Target, a nucleotidyltransferase family protein from Paenibacillus: MASQDGELQLRLIHTLSQSPILNALFTAAQSLEPLPYYIGAGCLVQTVWNELTGRPLNYGISDIDIIYFNDNDLSYAAENKVVERAKTLFSHLPFPVDIKNQARVHLWYQDKFGIELRPYSSLEDAINSWPTTATCLGARLNSDHRWQIYAPYGLEDLFGLIVRPNKALIDEGIYYSKTHKWSRKWPELHIASW

Starting binder, a 124-residue nanobody: QVQLQESGGGLVQPGSSLRLSCAASGFSFSDHVMHWVRQAPGKGPEWVSSISADGSKTNYATSVKGRFSISRDNPSKTLYLQMNSLRPEDSAVYYCAALDIERRGALVDAKIYRGQGTQVTVSS

A model of the two together, with the target as the first chain:
């Protein structure tokens, strides 16, 4: 039971810690406390793929996603204040940072993607629905130097370069569109069929 | 109180071998996956190798595979790293490490413990 022994969590933490950009990101994100938040999977997963394939750690990364959860005020204006604050917090980073309140995703998801979405109850509830098992991943480094890593499907697919669909909120067309883009950058990925 | 003490580093020429040791105390050594991590000047920490609690499974970073060998002796609470065919890019402070992990379903809360490290310098 490798995941119970912590080997993959240590490998993840060490891989992420090698990136000066991610170190700056994790440190700056601590200012979002006490809001619950995670750094989203995209940059985390891509950094791991880069290390495993012998590429520069920031290769192919174009943006950073952060998720937070606040169900006390679902207004666009409240989210926009957090977005404006994030512009200041992360102004030193070389990538755009997108930050979204997961408590309000259901208010716009159907208009954008044509799929009805029930309100998420937590950040973890949101992560459970992300497109692939390897990208169901959120992490943060707390100010007491403890890591919080949420990976509902484990880390084995990520470290195995396996991309496996999670069909909760996407269809086959969206899955192959994402995975074709990734395969051009990381041809070593093993894309499981839909 | 967790304590990890590395030893066995030194200044060697390329192609040489070194054997690092790590003496562990303050936790159940035989129940933990143990790791070697290194840090070169101006770089972040780099994971090197891991070994399962009973010693039956080992993993290595691509940069050291085939040259380095991790082992452990659970009765003496000691972790080892045999480093062969050393290269200048292997120069770093080497740390042994253990994770303090708490699991709540799929959520992992983790803290890394490591020692003071031992310096390895490979230069011609």
């Amino acid at each position: 039971m490798a995941s119970q022994d912590g080997e993959l969590q240590l490998r993840l933490i060490h891989t992420l810690s090698q990136s000066p950009i991610l170190n700056a990101l994790f440190t700056a994100a601590q200012s979002l406390e006490p809001l619950p938040y995670y750094i989203g999977a995209g940059c985390l997963v891509q950094t791991v793929w880069n290390e495993l394939t012998g590429r520069p750690l920031n290769y192919g990364i174009s943006d950073i996603d952060i998720i937070y959860f606040n169900d006390n005020d679902l207004s666009y204006a409240a989210e926009n204040k957090v977005v404006e604050r994030a512009k200041t917090l992360f102004s030193h980073l070389p990538f755009p940072v997108d930050i979204k309140n997961q408590a309000r995703v259901h208010l716009w998801y159907q208009d954008k993607f044509g799929i009805e979405l029930r309100p998420y109850s937590s950040l973890e509830d949101a992560i459970n629905s992300w497109p692939t098992t390897a990208t169901c991943l959120g992490a943060r480094l707390n100010s007491d130097h403890r890591w919080q890593i949420y990976a509902p499907y484990g880390l084995e697919d990520l470290f195995g370069l396996i991309v496996r669909p999670n069909k909760a909120l996407i269809d086959e067309g969206i899955y192959y569109s994402k995975t074709h883009k990734w395969s051009r950058k990381w041809p070593e990925l093993h894309i499981a069929s839909w | 109180q967790v304590q990890l003490q590395e030893s066995g580093g030194g200044l060697v020429q390329p192609g040489s071998s070194l054997r690092l040791s790590c003496a562990a105390s303050g936790f159940s050594f035989s129940d933990h996956v143990m790791h070697w991590v290194r840090q070169a000047p101006g770089k972040g920490p780099e994971w090197v190798s891991s070994i399962s609690a009973d010693g039956s499974k080992t993993n290595y970073a691509t940069s050291v595979k085939g040259r380095f060998s991790i082992s452990r002796d659970n009765p003496s609470k000691t972790l080892y790293l045999q480093m062969n065919s050393l290269r200048p890019e292997d120069s770093a402070v080497y740390y042994c490490a253990a994770l303090d992990i708490e699991r709540r379903g799929a959520l992992v809360d983790a803290k890394i413990y490591r020692g003071q490290g031992t310096q390895v310098t490979v230069s011609s």

The site has two parts. The target's N-terminal helix presents Glu7, Leu10, Arg11, Ile13 and His14 to the nanobody's framework and CDRs. Beside it, the target's strand from Arg146 to Tyr150 pairs with CDR3 through backbone hydrogen bonds. Numbering is sequential along each chain and follows no antibody scheme.

All structures and binding outcomes here are computed predictions, not measurements. Each mutant is built on and compared with the best design so far, which I call the template.

The first mutant has two CDR3 changes: arginine in place of Ile101, which only grazes target Asp5 and Gly6, and tyrosine in place of Ala106, which lies against target Tyr150 and Pro152. Predicted binding is improved, and both changes enter the template. Arg101 settles against Asp5 and Gly6, while Tyr106 keeps alanine's contacts, including a backbone hydrogen bond to target Ala151. Binder Pro45 also gains a backbone hydrogen bond to target Gln18. Positive charge near an aspartate could help, as could a ring against tyrosine and proline, but the effects can't be separated.

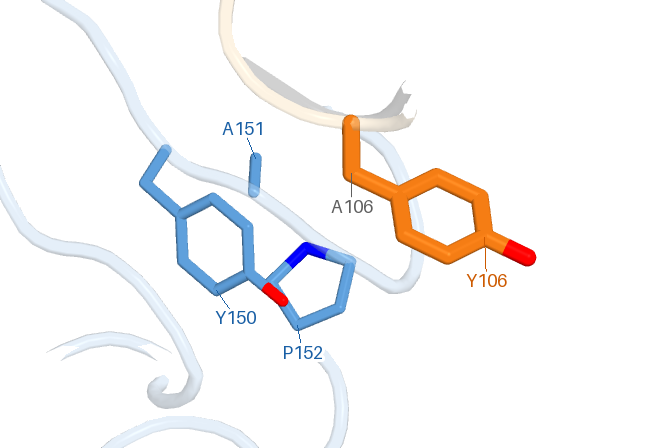
Tyrosine in place of Ala106 beside target Tyr150, Ala151 and Pro152, with the old side chain gray, the new one orange and the target blue. Only one of the repeated predictions is pictured each time, with dashes for its possible hydrogen bonds; a bond that most other predictions lack is treated as absent in the text.

Next come lysine in place of Ser50, a CDR2 residue touching target Glu7, and isoleucine in place of Asp109, a CDR3 residue that contacts target Gln148 and forms a salt bridge with Arg146. The modelled interaction gets weaker, so the template stands. Lys50 pairs with target Asp5, while Ile109 still touches Arg146 but loses the salt bridge and the Gln148 contact. Either change could be responsible.

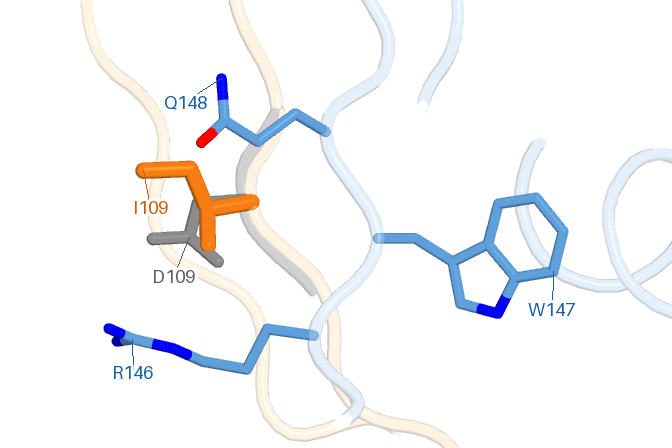
Isoleucine in place of Asp109, with target Arg146, Trp147 and Gln148.

At the base of CDR3, leucine goes in place of Ala97, which just brushes target Leu10. Predicted binding is sharply reduced, and no reliable pose emerges. There may be too little room against the helix for a larger side chain.

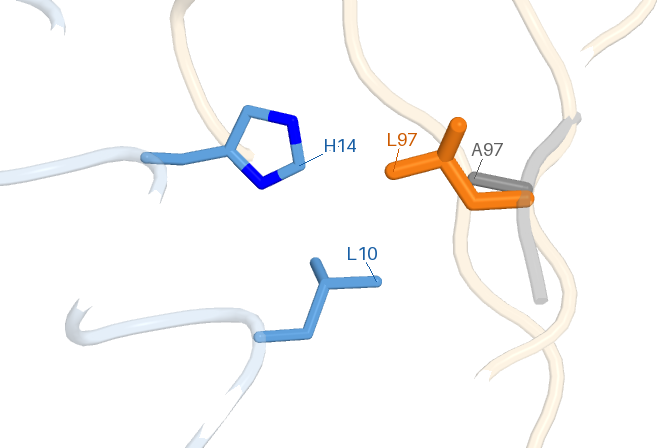
Leucine in place of Ala97, overlaid on the template's pose near target Leu10 and His14.

Two residues along, tyrosine goes in place of Leu99, which rests on target Gly6 and Leu10. The modelled interaction gets much weaker. With no dependable pose, I can only infer that a rigid ring with a polar tip suits this nonpolar patch poorly.

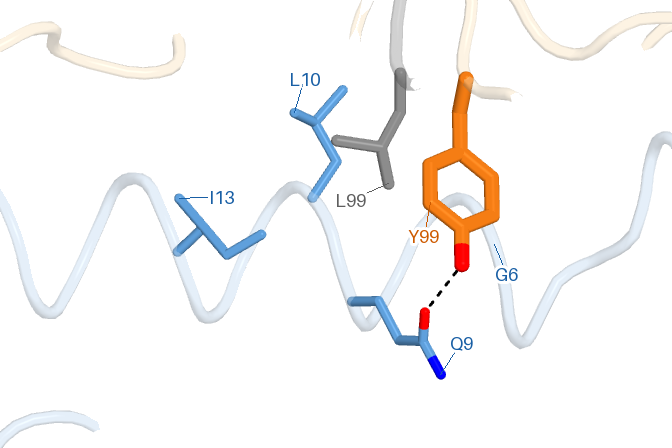
Tyrosine in place of Leu99, with target Gly6, Gln9, Leu10 and Ile13.

Another mutant puts histidine in place of that same Leu99, plus glutamine in place of Asp100, which forms a salt bridge with target Arg146. Predicted binding falls steeply, and the binder can't be placed with confidence. Histidine brings a polar ring to the Leu10 patch and glutamine removes a negative charge, so both are suspects.

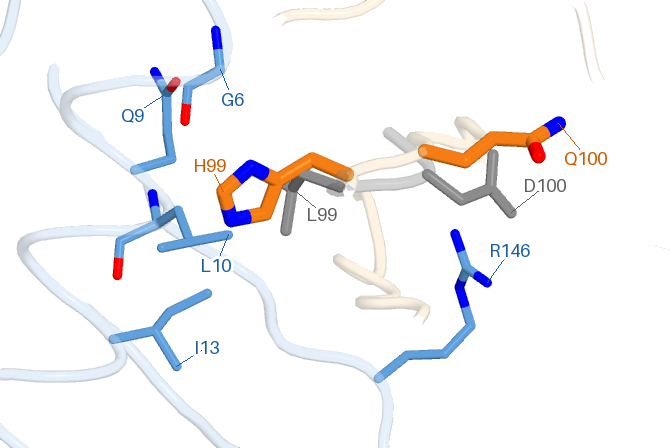
Histidine and glutamine in place of Leu99 and Asp100, overlaid on the template's pose with target Gly6, Gln9, Leu10, Ile13 and Arg146.

Further along CDR3, tryptophan goes in place of Lys111, which lies against target Arg146. The result is a far weaker modelled interaction, without a trustworthy pose. Lysine's slim, flexible chain may fit alongside the arginine where a bulky ring can't.

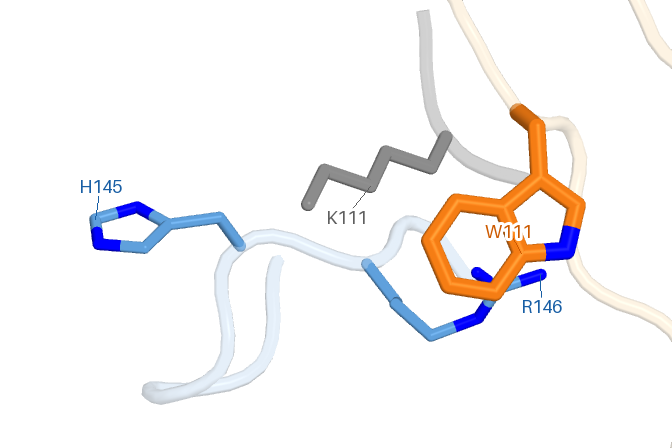
Tryptophan in place of Lys111, overlaid on the template's pose by target His145 and Arg146.

What about tyrosine in place of Lys111, at that same Arg146 contact? Predicted binding is greatly reduced. The pose shifts, with Tyr111 hydrogen bonding to target Asp171 and the backbone of Ile174, while binder Pro45 loses its bond to target Gln18. The new bonds apparently don't make up for disturbing the original fit.

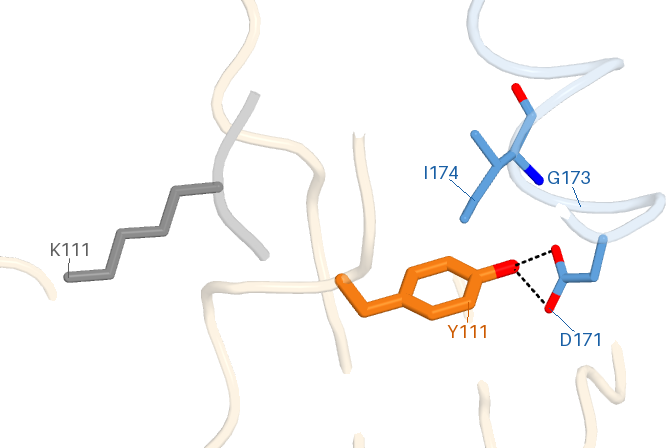
Tyrosine in place of Lys111 near target Asp171, Gly173 and Ile174, with the template overlaid on the new pose.

Now take leucine in place of Val108, a CDR3 residue that touches target Gln9 and pairs backbones with Ile149. The modelled interaction gets much weaker. Leu108 keeps both contacts and also packs against Ile149, but binder Asp109 stops packing against target Arg146. The longer side chain may nudge the paired strands, though that hardly explains so large a drop.

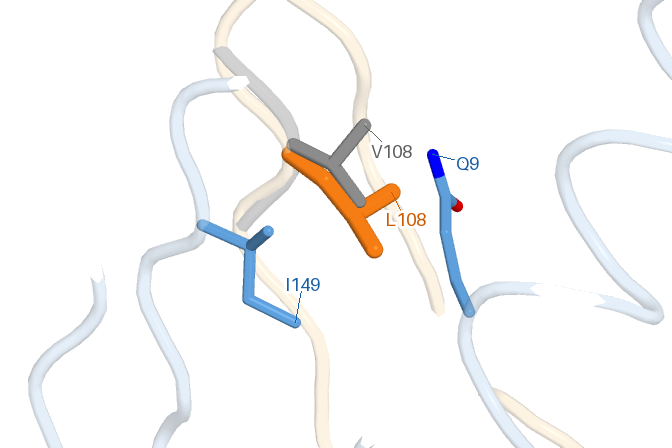
Leucine in place of Val108, with target Gln9 and Ile149.

Tryptophan in place of Tyr106 enlarges the ring that meets target Tyr150 and Pro152. Predicted binding is reduced. Trp106 still reaches both, but the backbone hydrogen bond to target Ala151 is gone, suggesting that the main chain moves to accommodate it.

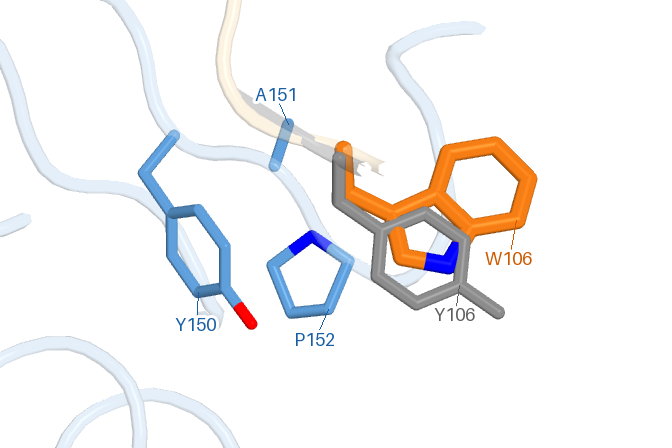
Tryptophan in place of Tyr106, with target Tyr150, Ala151 and Pro152.

The next mutant has proline in place of Asp109, the partner of target Arg146 and Gln148. Here the modelled interaction gets far weaker, leaving no convincing pose. Proline removes the charge and constrains the backbone between two residues that hydrogen bond to the target strand, and both effects could matter.

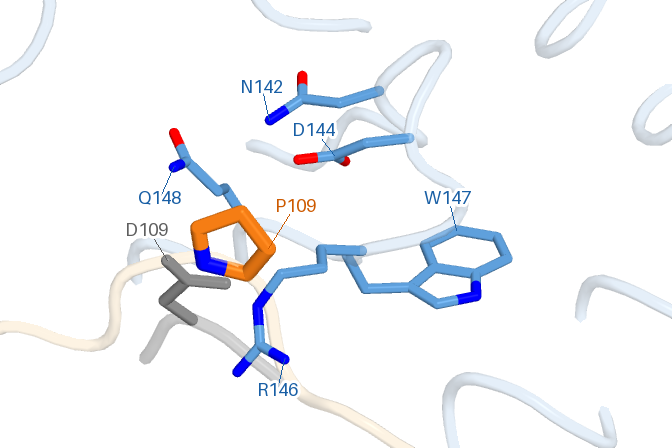
Proline in place of Asp109, overlaid on the template's pose near target Arg146, Trp147 and Gln148.

Also in CDR3, phenylalanine goes in place of Leu107, which sits on target Gln148 and Tyr150. Predicted binding is heavily reduced. Phe107 keeps Tyr150 but trades Gln148 for target Glu124, probably a poor neighbour for a nonpolar ring.

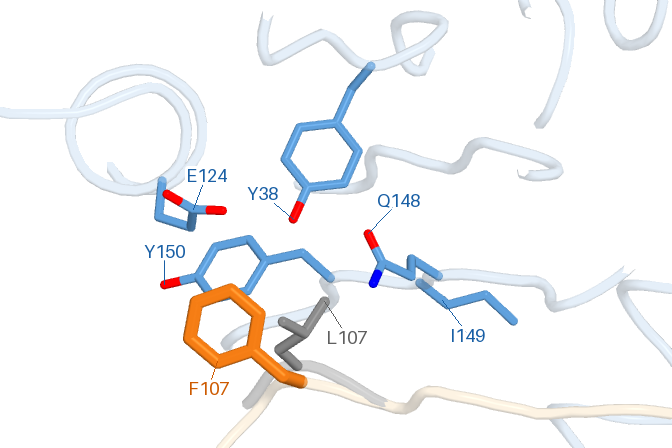
Phenylalanine in place of Leu107, with target Tyr38, Glu124, Gln148, Ile149 and Tyr150.

Lysine in place of Ser50, against target Glu7, now appears alone. The modelled interaction gets much weaker, and the pose is uncertain. Lysine may be too long for this spot, despite the acidic neighbour. The contacts don't explain why it fares less badly when combined with Ile109.

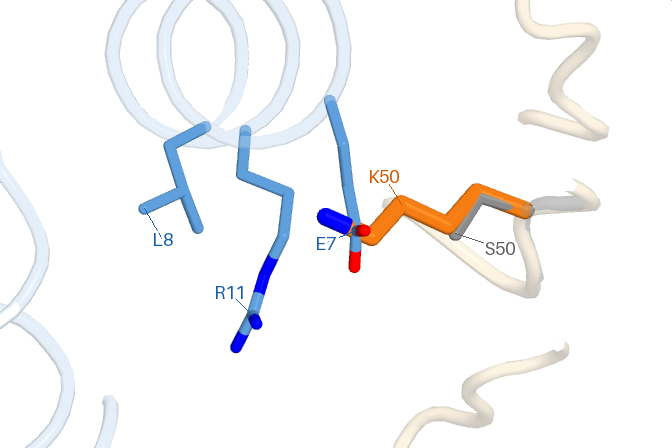
Lysine in place of Ser50, overlaid on the template's pose with target Glu7, Leu8 and Arg11.

Arginine in place of Asp100 reverses the charge of a residue paired with target Arg146. Predicted binding drops a long way. Arg100 finds no lasting partner, and binder Asp109 and Lys111 both stop packing against Arg146. Repulsion between the arginines plausibly unsettles the whole cluster.

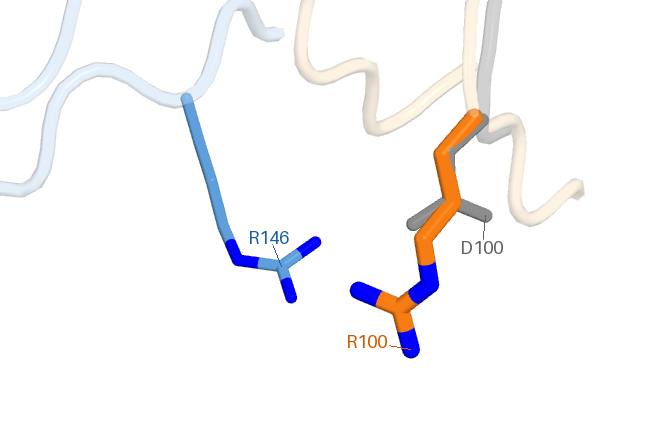
Arginine in place of Asp100, with target Arg146.

Over in CDR1, alanine goes in place of Val33, which has only a glancing contact with target Ser3. The modelled interaction gets stronger, and Ala33 joins the template. It lies against target Asp5, while binder Arg101 gains a hydrogen bond to the backbone of target Gln4 and binder Arg103 loses a salt bridge with Asp5. The smaller side chain may let the target's N-terminal loop settle more comfortably.

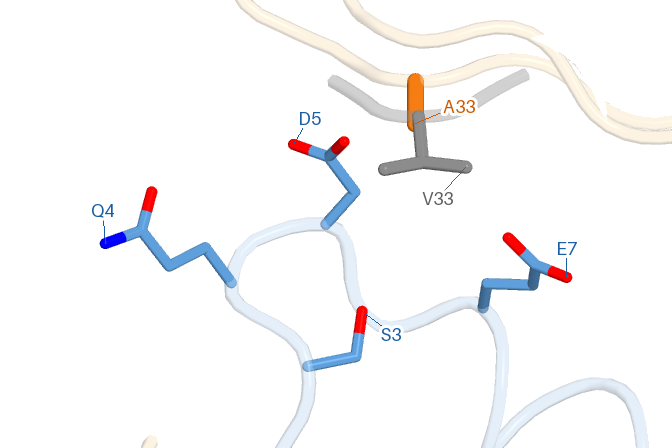
Alanine in place of Val33, with target Ser3, Gln4, Asp5 and Glu7.

Back in CDR3, isoleucine goes in place of Ala110, whose contact is a backbone hydrogen bond to target Trp147. Predicted binding is improved, and this mutant becomes the template. Ile110 keeps that bond and reaches target Gln9 and Ile13. Binder Ile112 picks up target Leu10, although binder Val108 lets go of Gln9. A beta-branched, hydrophobic residue suits a strand, and here it probably fills spare room against the helix.

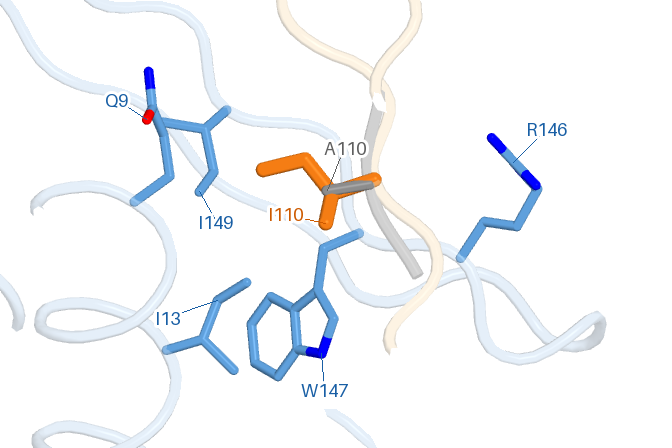
Isoleucine in place of Ala110, with target Gln9, Ile13, Arg146, Trp147 and Ile149.

Another mutant combines lysine in place of Asn59, which hydrogen bonds from CDR2 to target Glu7, with methionine in place of Leu99, on target Gly6 and Leu10. The modelled interaction gets weaker, so neither is kept. Lys59 forms a salt bridge with Glu7 and Met99 retains leucine's partners, but binder Ser50 loses Glu7 and binder Asp109 loses target Gln148. Those losses may outweigh the new bridge, though neither change can be singled out.

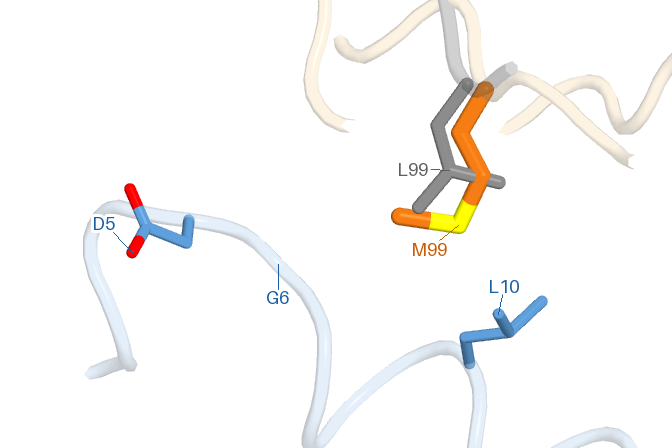
Methionine in place of Leu99, with target Asp5, Gly6 and Leu10.

The best design overall carries Ala33, Arg101, Tyr106 and Ile110. Its predicted binding is greatly improved over the start, and its interface is modelled with confidence.

Final sequence: QVQLQESGGGLVQPGSSLRLSCAASGFSFSDHAMHWVRQAPGKGPEWVSSISADGSKTNYATSVKGRFSISRDNPSKTLYLQMNSLRPEDSAVYYCAALDRERRGYLVDIKIYRGQGTQVTVSS

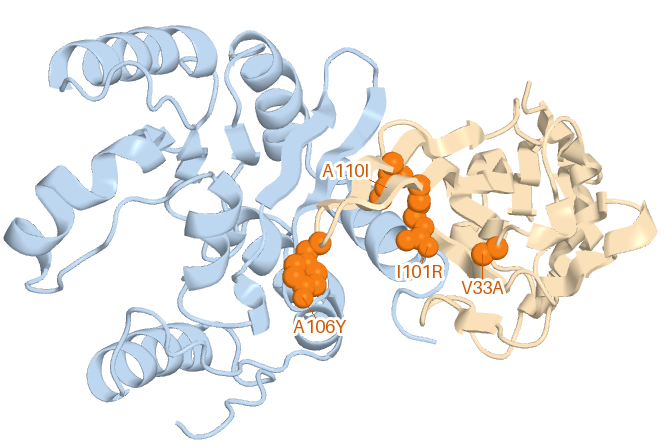
The final complex, with the target pale blue, the binder pale orange and side chains that differ from the start as orange spheres.

For this target, the predictions favor a CDR3 whose backbone at 106, 108 and 110 pairs with target Ala151, Ile149 and Trp147. Side-chain shape matters along that stretch: tyrosine over tryptophan at 106, leucine over phenylalanine at 107, and beta-branched residues at 108 and 110. Around target Arg146, they favor aspartates at binder positions 100 and 109, with a flexible lysine at 111.

Against the helix, the preferred binder has aliphatic Leu99 and Ile112 covering target Leu10 and Ile13, framework Val37, Pro45 and Trp47 alongside, and neutral, polar Ser50 and Asn59 at target Glu7. Positions 33 and 97 do best small, and Arg101 lies on the N-terminal loop, though its separate contribution is unknown. The changes to avoid, by these predictions, are rings at 99 or 111, lysine at 50, loss of either acid beside target Arg146, and added bulk that gains a contact at the expense of strand pairing.